# Nanobody design against an Elstera addiction module antidote protein

Target, the addiction module antidote protein from Elstera: MTAPYDPADYLTTPGRIQALLEVSFEEEDAETNGYLVVGALNAIVRKRGVAEVAAAAGLNPTGLYKMLSPGRQPSIATVLRVMRALGYRLAPIRLGEAEDGAEHSQSDNDG

Starting nanobody, numbered sequentially along its chain: EVKLVESGGGLVQPGGSLRLSCAASGSTLSLFATGWYRQTPGKQRDLVADILKNGSKNYGDSVKGRFTISRDNTKNTVYLQMNSLKPEDTAVYYCYGLTFDAGSYWGQGTQVTVSS

Structure prediction before any mutation:
């Protein structure tokens, strides 16, 4: 089977790109160790073009590519630069009052 | 690495129902989306339905209202309930998984045939 629906096809609209980013931050926890966010950034940066994003972030393209590789943990400074280059700003979101102190259970899943 | 194994296909009469299952194993915490595509000979694969890690669901236009996707996180299994089946639903149904780093994984496919 060729990959006519290559993972990049999921990243064909701004809405899907934003969903990937939002869900990566939402679902990140101690078990995932930042790898969901880094994975999402890697996928999006490769879709937009590593050279273009690196230039916008003030980073070397080869360095950017390596920093977002699986298993790497880029600095918060790098994440902030990449997010701004992609057109996003990070902001904290307060968890709901009923969830203060709640266990990490399923986030939401289905039916 | 994620492995996907689907089951539940078969032959059914028009108007009938089937339920497909897709069991995931391996690095399942990395899955962003899991669902089904279907393919008829000579045509491209079309999205049937998927469910995101946060529970959001998407359906192809031709199956909305007839198919329901759901997930049991304790079994790492995603289900597709297919009701009011039509001959046009005849296809090979492939389970599909997409990881957050855009890695894609496919099951082996299960045949669904809707015929009198």
């Amino acid at each position: 089977m060729t990959a006519p629906y290559d993972p990049a096809d999921y990243l064909t609209t701004p809405g899907r790109i934003q969903a990937l980013l939002e869900v990566s931050f939402e679902e990140e926890d101690a078990e995932t160790n930042g790898y969901l966010v880094v994975g999402a950034l890697n996928a999006i940066v490769r879709k937009r073009g590593v050279a273009e994003v690196a230039a916008a972030a003030g980073l070397n393209p080869t360095g950017l590519y390596k920093m977002l590789s699986p298993g790497r943990q880029p600095s918060i400074a790098t994440v902030l630069r990449v997010m701004r280059a992609l057109g996003y700003r990070l902001a904290p979101i307060r968890l709901g009052e009923a969830e203060d102190g709640a266990e990490h259970s399923q986030s939401d899943n289905d039916g | 690495e994620v492995k996907l194994v689907e089951s539940g296909g078969g032959l059914v009469q028009p108007g009938g129902s089937l339920r497909l299952s897709c069991a995931a194993s391996g690095s399942t915490l990395s899955l962003f989306a899991t669902g089904w595509y279907r393919q008829t000979p000579g045509k491209q694969r079309d999205l049937v339905a998927d469910i995101l890690k946060n529970g959001s669901k998407n359906y192809g236009d031709s199956v909305k209202g007839r198919f329901t996707i759901s997930r049991d996180n304790t079994k790492n299994t995603v289900y597709l309930q297919m009701n009011s089946l039509k001959p046009e639903d005849t296809a090979v149904y492939y389970c599909y998984g997409l990881t957050f780093d855009a890695g894609s994984y496919w099951g082996q496919g299960t045949q669904v045939t809707v015929s009198s």

All structures and binding effects here are computed rather than measured.

## The surface around target Y10 and V23

The nanobody mutant F32L+G55A has far lower predicted affinity than the starting design. In CDR1, F32 lies against target Y10, A19, L20 and V23, while G55 in CDR2 only grazes target D108. The mutant has no reliable pose, so neither swap can be singled out. The start remains the working design.

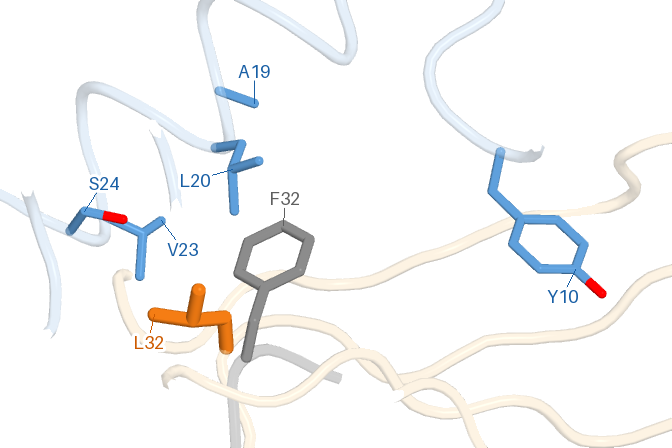
F32L beside target Y10, A19, L20 and V23, with the old side chain gray, the new one orange and target residues blue. These views use one predicted model apiece and draw its polar contacts as dashes; the discussion ignores those that don't recur across predictions.

For G55A+F100H, the predicted outcome is a large loss of affinity. F100 in CDR3 covers target L20, V23, S24 and L36, and its backbone hydrogen-bonds to that of target A40. Histidine may be too polar for this mostly hydrophobic patch, but the pose is uncertain and G55A is again present.

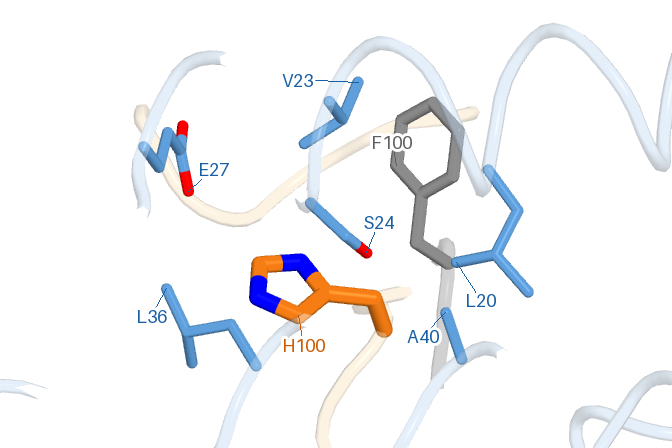
F100H with target L20, V23, S24 and L36.

Next is G55I+Y96L, which is predicted to hurt binding. Both positions previously make only glancing contacts; now I55 meets target A19, and L96 in CDR3 meets target Y5. The nanobody shifts and its F32 leaves target A19 and V23, which may cost more than the new packing supplies.

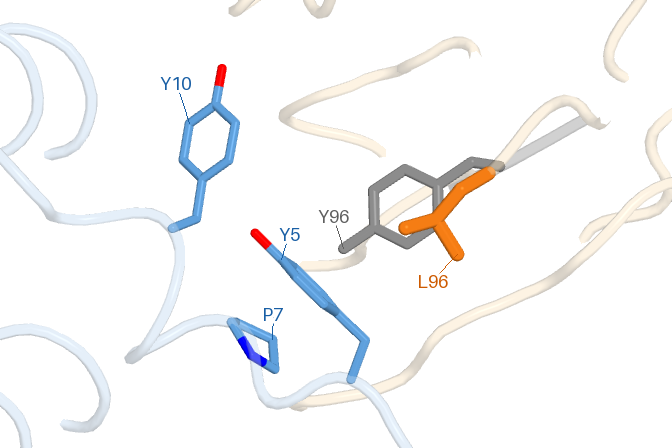
Y96L with target Y5, P7 and Y10.

Versus the working design, S30L+G103V is predicted to bind better. In CDR1, L30 only brushes target L36, as serine does, and CDR3 position 103 has no lasting contact either way. Framework W106 gains packing on target Y5, but the swapped residues' own contacts do not explain the result. This mutant becomes the working design.

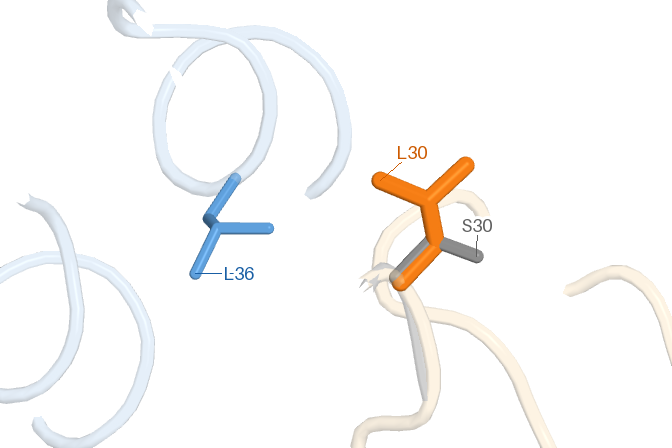
S30L beside target L36.

## The aromatic contacts and the acidic edge

The predicted outcome for F32Y+N54K+L98F, compared with the working design, is a large loss. Y32 keeps much of the phenylalanine's packing but loses target A19. In CDR2, K54 trades a hydrogen bond to target E26 for a salt bridge and leaves target E27. In CDR3, F98 keeps target Y10 but loses P7. The new charge pair does not appear to offset the reduced packing.

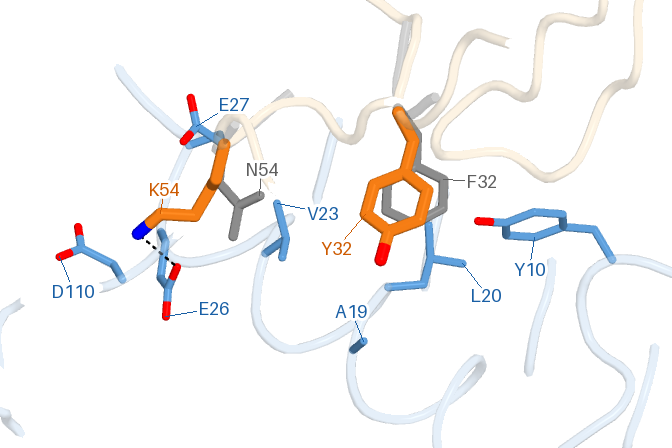
F32Y and N54K with target Y10, A19, L20, V23, E26 and E27.

The K53M+Y96V change seems to hurt predicted binding. K53 in CDR2 rests on target E27 and L36, whereas methionine keeps only E27 and removes a positive charge beside that acid. V96 contacts target Y5 instead of P7, and the pose moves. Either swap could be responsible.

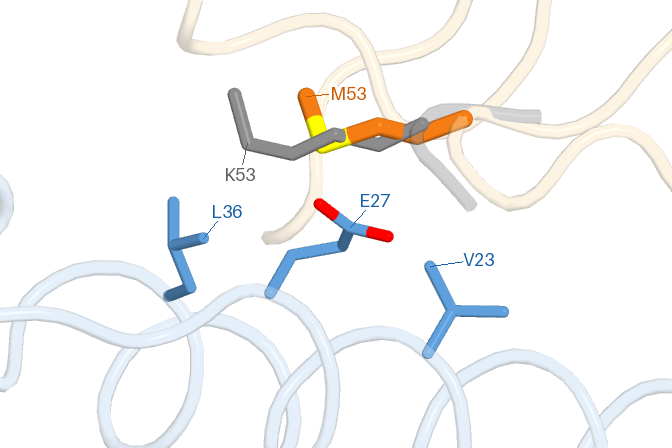
K53M with target V23, E27 and L36.

Mutant F32L+Y96H has sharply lower computed affinity. Leucine retains target L20 and V23 but loses Y10 and A19, suggesting that it cannot span the patch as the ring does. H96 gives up target P7. In the shifted pose, binder D101 also loses a backbone hydrogen bond to target R46.

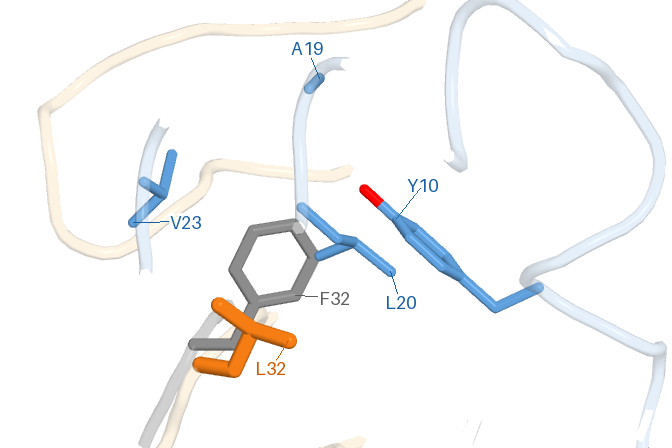
F32L with target Y10, A19, L20 and V23.

For L29D+F100N+D101Y, the prediction is a large loss of affinity, with no dependable pose. L29D puts a negative charge in CDR1 near target E31. F100N removes the ring from target L20, V23, S24 and L36, and D101Y replaces a residue that contacts target G39 and R46. Charge repulsion and lost hydrophobic packing are both plausible causes.

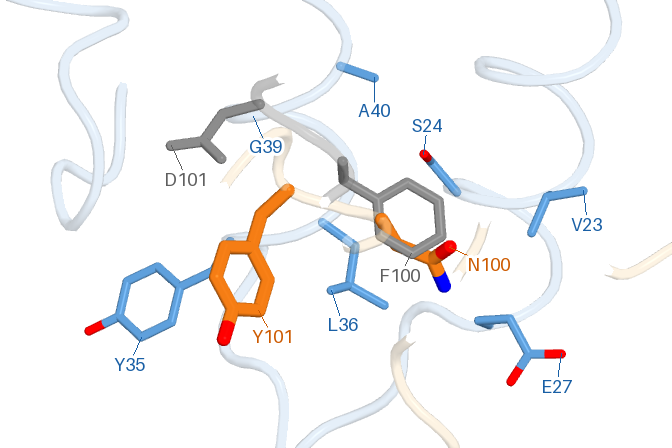
F100N and D101Y with target V23, S24, L36 and G39.

Consider F32L+S104Y, which is predicted to hurt binding badly. In CDR3, Y104 adds target D6 to the serine's contact with P7, and the pose shifts. L32 again misses target Y10 and A19. Its recurrence with different partners points toward a need for the ring, although it is never tested alone.

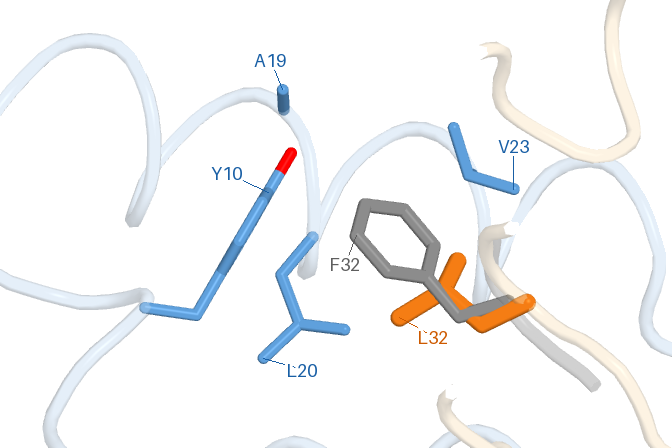
F32L against target Y10, A19, L20 and V23.

Against the working design, F32M+L52F is predicted to bind worse. Like leucine, M32 holds only target L20 and V23. In CDR2, F52 settles onto target Y10, A19 and V23, which L52 merely skims. The nanobody shifts and its F100 leaves target L20, so a ring at 52 does not appear to substitute for one at 32.

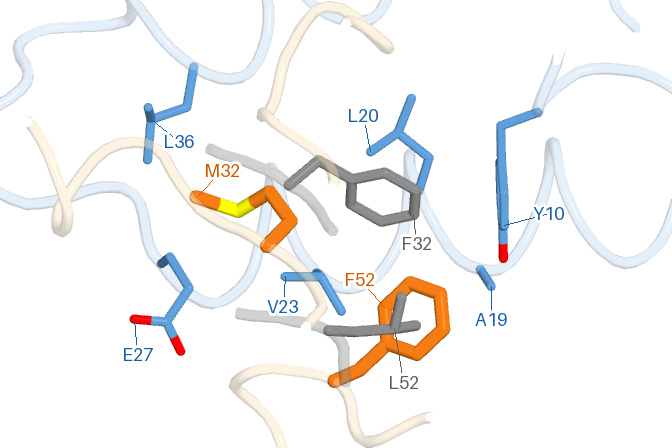
F32M and L52F with target Y10, A19, L20 and V23.

The computed outcome for N54L+Y96F is a large loss. L54 lies against target V23, E26 and E27 but cannot make the asparagine's side-chain hydrogen bond to E26. F96 keeps the tyrosine's contact with target P7, though the pose moves. A nonpolar side chain beside two carboxylates may be a poor match.

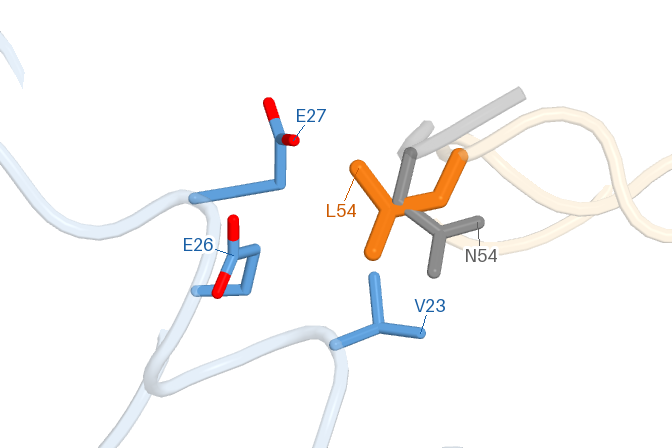
N54L with target V23, E26 and E27.

The K53R+S104V change appears to weaken modelled binding. R53 turns packing on target E27 into a salt bridge and keeps L36, while V104 leaves target P7 and just reaches P4. As the pose shifts, binder F32 loses target A19 and V23, and binder N54 loses its hydrogen bond to target E26. These losses may outweigh the salt bridge.

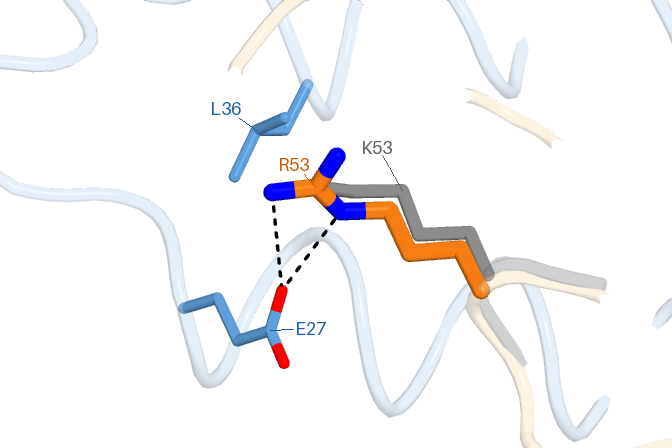
K53R with target E27 and L36, the old binder laid onto the new pose.

## Around target Y10, L11 and the D29–T32 loop

Mutant A33M+T34I+V103R has much lower predicted affinity. None of these positions has a stable target contact beforehand, and only M33 in CDR1 gains one, with target Y10. The nanobody moves, taking its F32 off target A19 and V23. The damage may be indirect, through a change in loop shape.

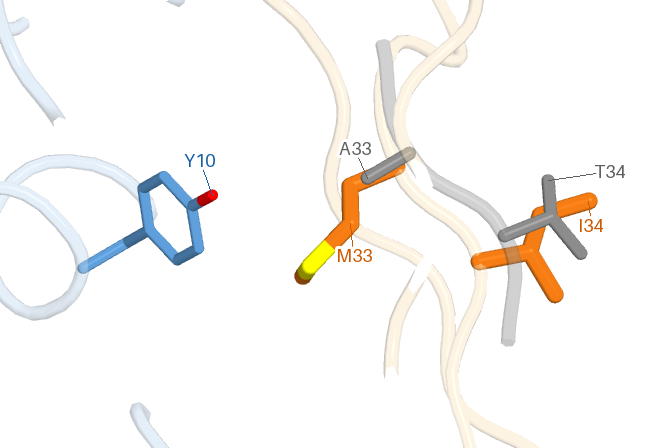
A33M and T34I near target Y10.

For S56R+A102I, the predicted outcome is a gain of affinity. In CDR2, R56 forms a salt bridge with target E22, where serine has no lasting contact. In CDR3, A102 only grazes the target, but isoleucine fits against target Y10, L11, L20 and A43, plausibly filling hydrophobic space. The pose shifts, and binder S104 and W106 lose contacts. Either swap may drive the gain, and both enter the working design.

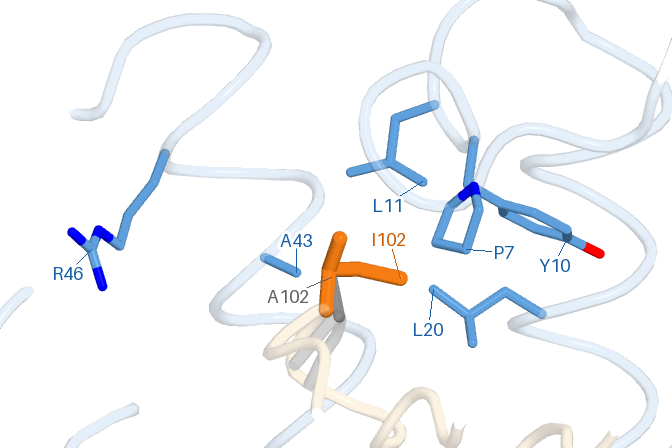
A102I with target Y10, L11, L20 and A43.

Take L29K+A33L+S104D, which is predicted to help binding. Where leucine only skims the target's acidic loop, K29 forms salt bridges with target D29 and E31 and rests on T32. L33 gains target Y10, and D104 firms up a faint contact with target P7. With the shift in pose, the framework also engages target T2 and A3. Charge pairing is a likely contributor, but no swap is isolated. All three join the working design.

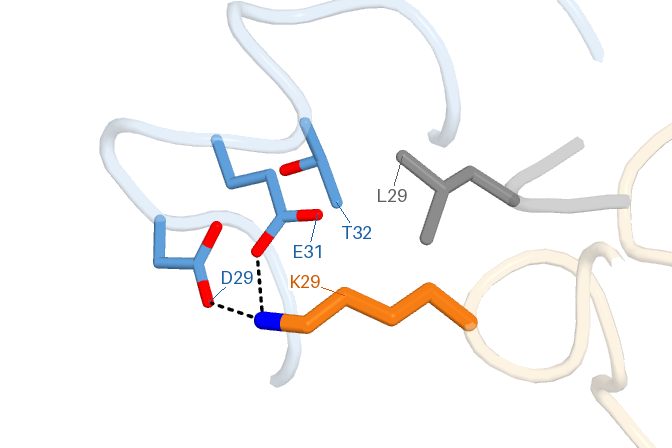
L29K with target D29, E31 and T32.

## The central helix and the target's N-terminus

Versus the working design, Y59L+L98K+F100W is predicted to bind far worse. Position 59 in CDR2 stays clear of the target. W100 keeps the phenylalanine's contacts and adds a hydrogen bond to target S24, but K98 largely gives up the leucine's packing on target Y10. The pose shifts and binder F32 loses target A19 and V23. A charge at 98 or extra bulk at 100 could be the cause.

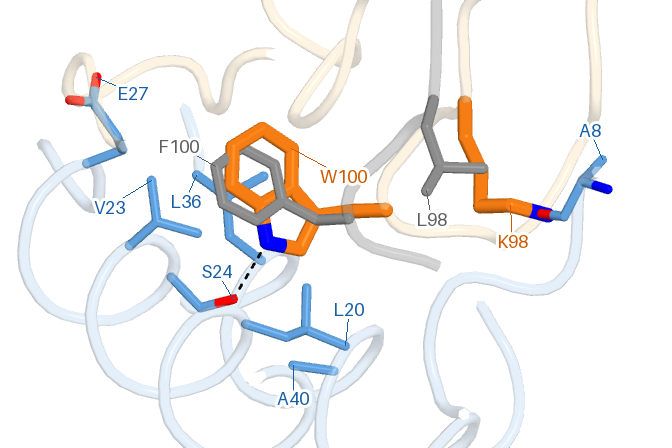
F100W and L98K with target A8, V23, S24, E27 and L36.

The predicted outcome for K29Y+N54Y+D104W is a large loss. Y29 packs against target T32 and L36 but forfeits the lysine's salt bridges. Y54 still hydrogen-bonds to target E26, so that bond is not sufficient. W104 extends from target P7 to Y5 and bonds to the backbone of A3, while the shifted framework loses target T2 and A3. The added rings seem a poor exchange.

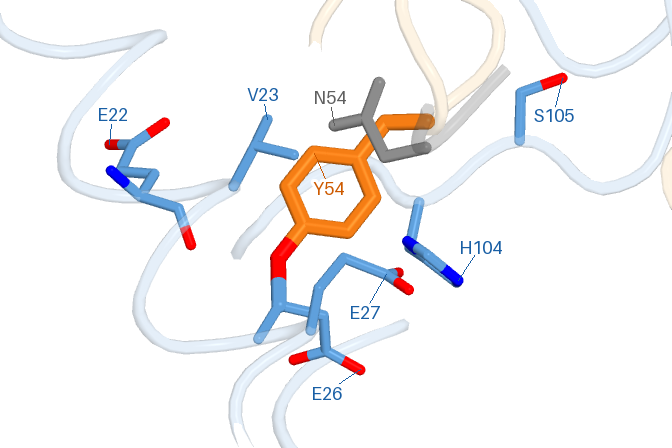
N54Y with target E22, V23, E26 and E27.

The F32S+D104E change seems to hurt predicted binding severely. Small, polar serine loses target Y10 and A19 and scarcely reaches L20 and V23. E104 keeps the aspartate's contact with target P7, but the pose moves and the framework lets go of target T2 and A3. The uncovered hydrophobic patch is the likelier cause.

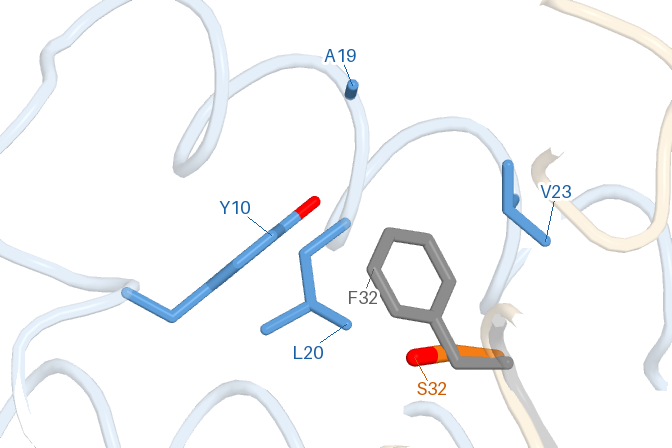
F32S with target Y10, A19, L20 and V23.

## What the target wants

The best design carries L29K+S30L+A33L+S56R+A102I+G103V+S104D. It is predicted to bind far better than the start, with a confidently modelled interface.

Final nanobody: EVKLVESGGGLVQPGGSLRLSCAASGSTKLLFLTGWYRQTPGKQRDLVADILKNGRKNYGDSVKGRFTISRDNTKNTVYLQMNSLKPEDTAVYYCYGLTFDIVDYWGQGTQVTVSS

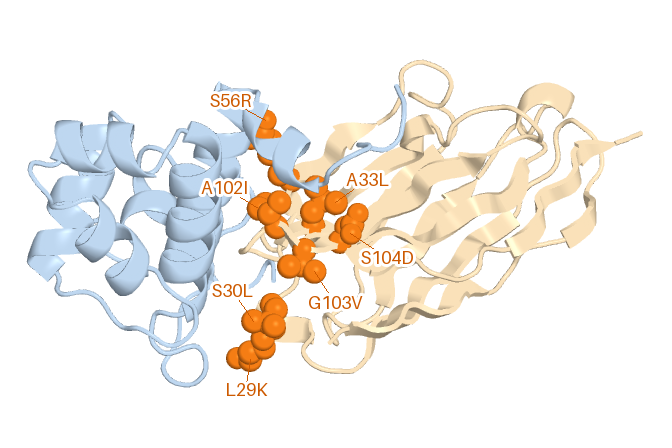
The final complex, with the target pale blue, the binder pale orange and side chains that differ from the start as orange spheres.

The predictions favor a hydrophobic center. Binder F32 spans target Y10, A19, L20 and V23, and binder F100 covers target V23, S24, E27 and L36. Every mutant replacing either ring fares worse, though always alongside other swaps. Aliphatic side chains complete this center: binder I102 against target L11, L20 and A43, and binder L33 and L98 against target Y10.

At the acidic edge, the predictions favor binder K29 for target D29 and E31, binder K53 for target E27, and binder N54 for target E26. R56 is retained, although its salt bridge is not among the final contacts. Binder D104 sits on target P7, while framework Y37, Q44, R45, L47 and W106 hold the target's N-terminus.

The predictions argue against smaller or more polar side chains at binder positions 32 and 100, an acid at 29, and replacing G55 or Y96. They also disfavor new contacts gained at the cost of pulling binder F32 off target A19 and V23.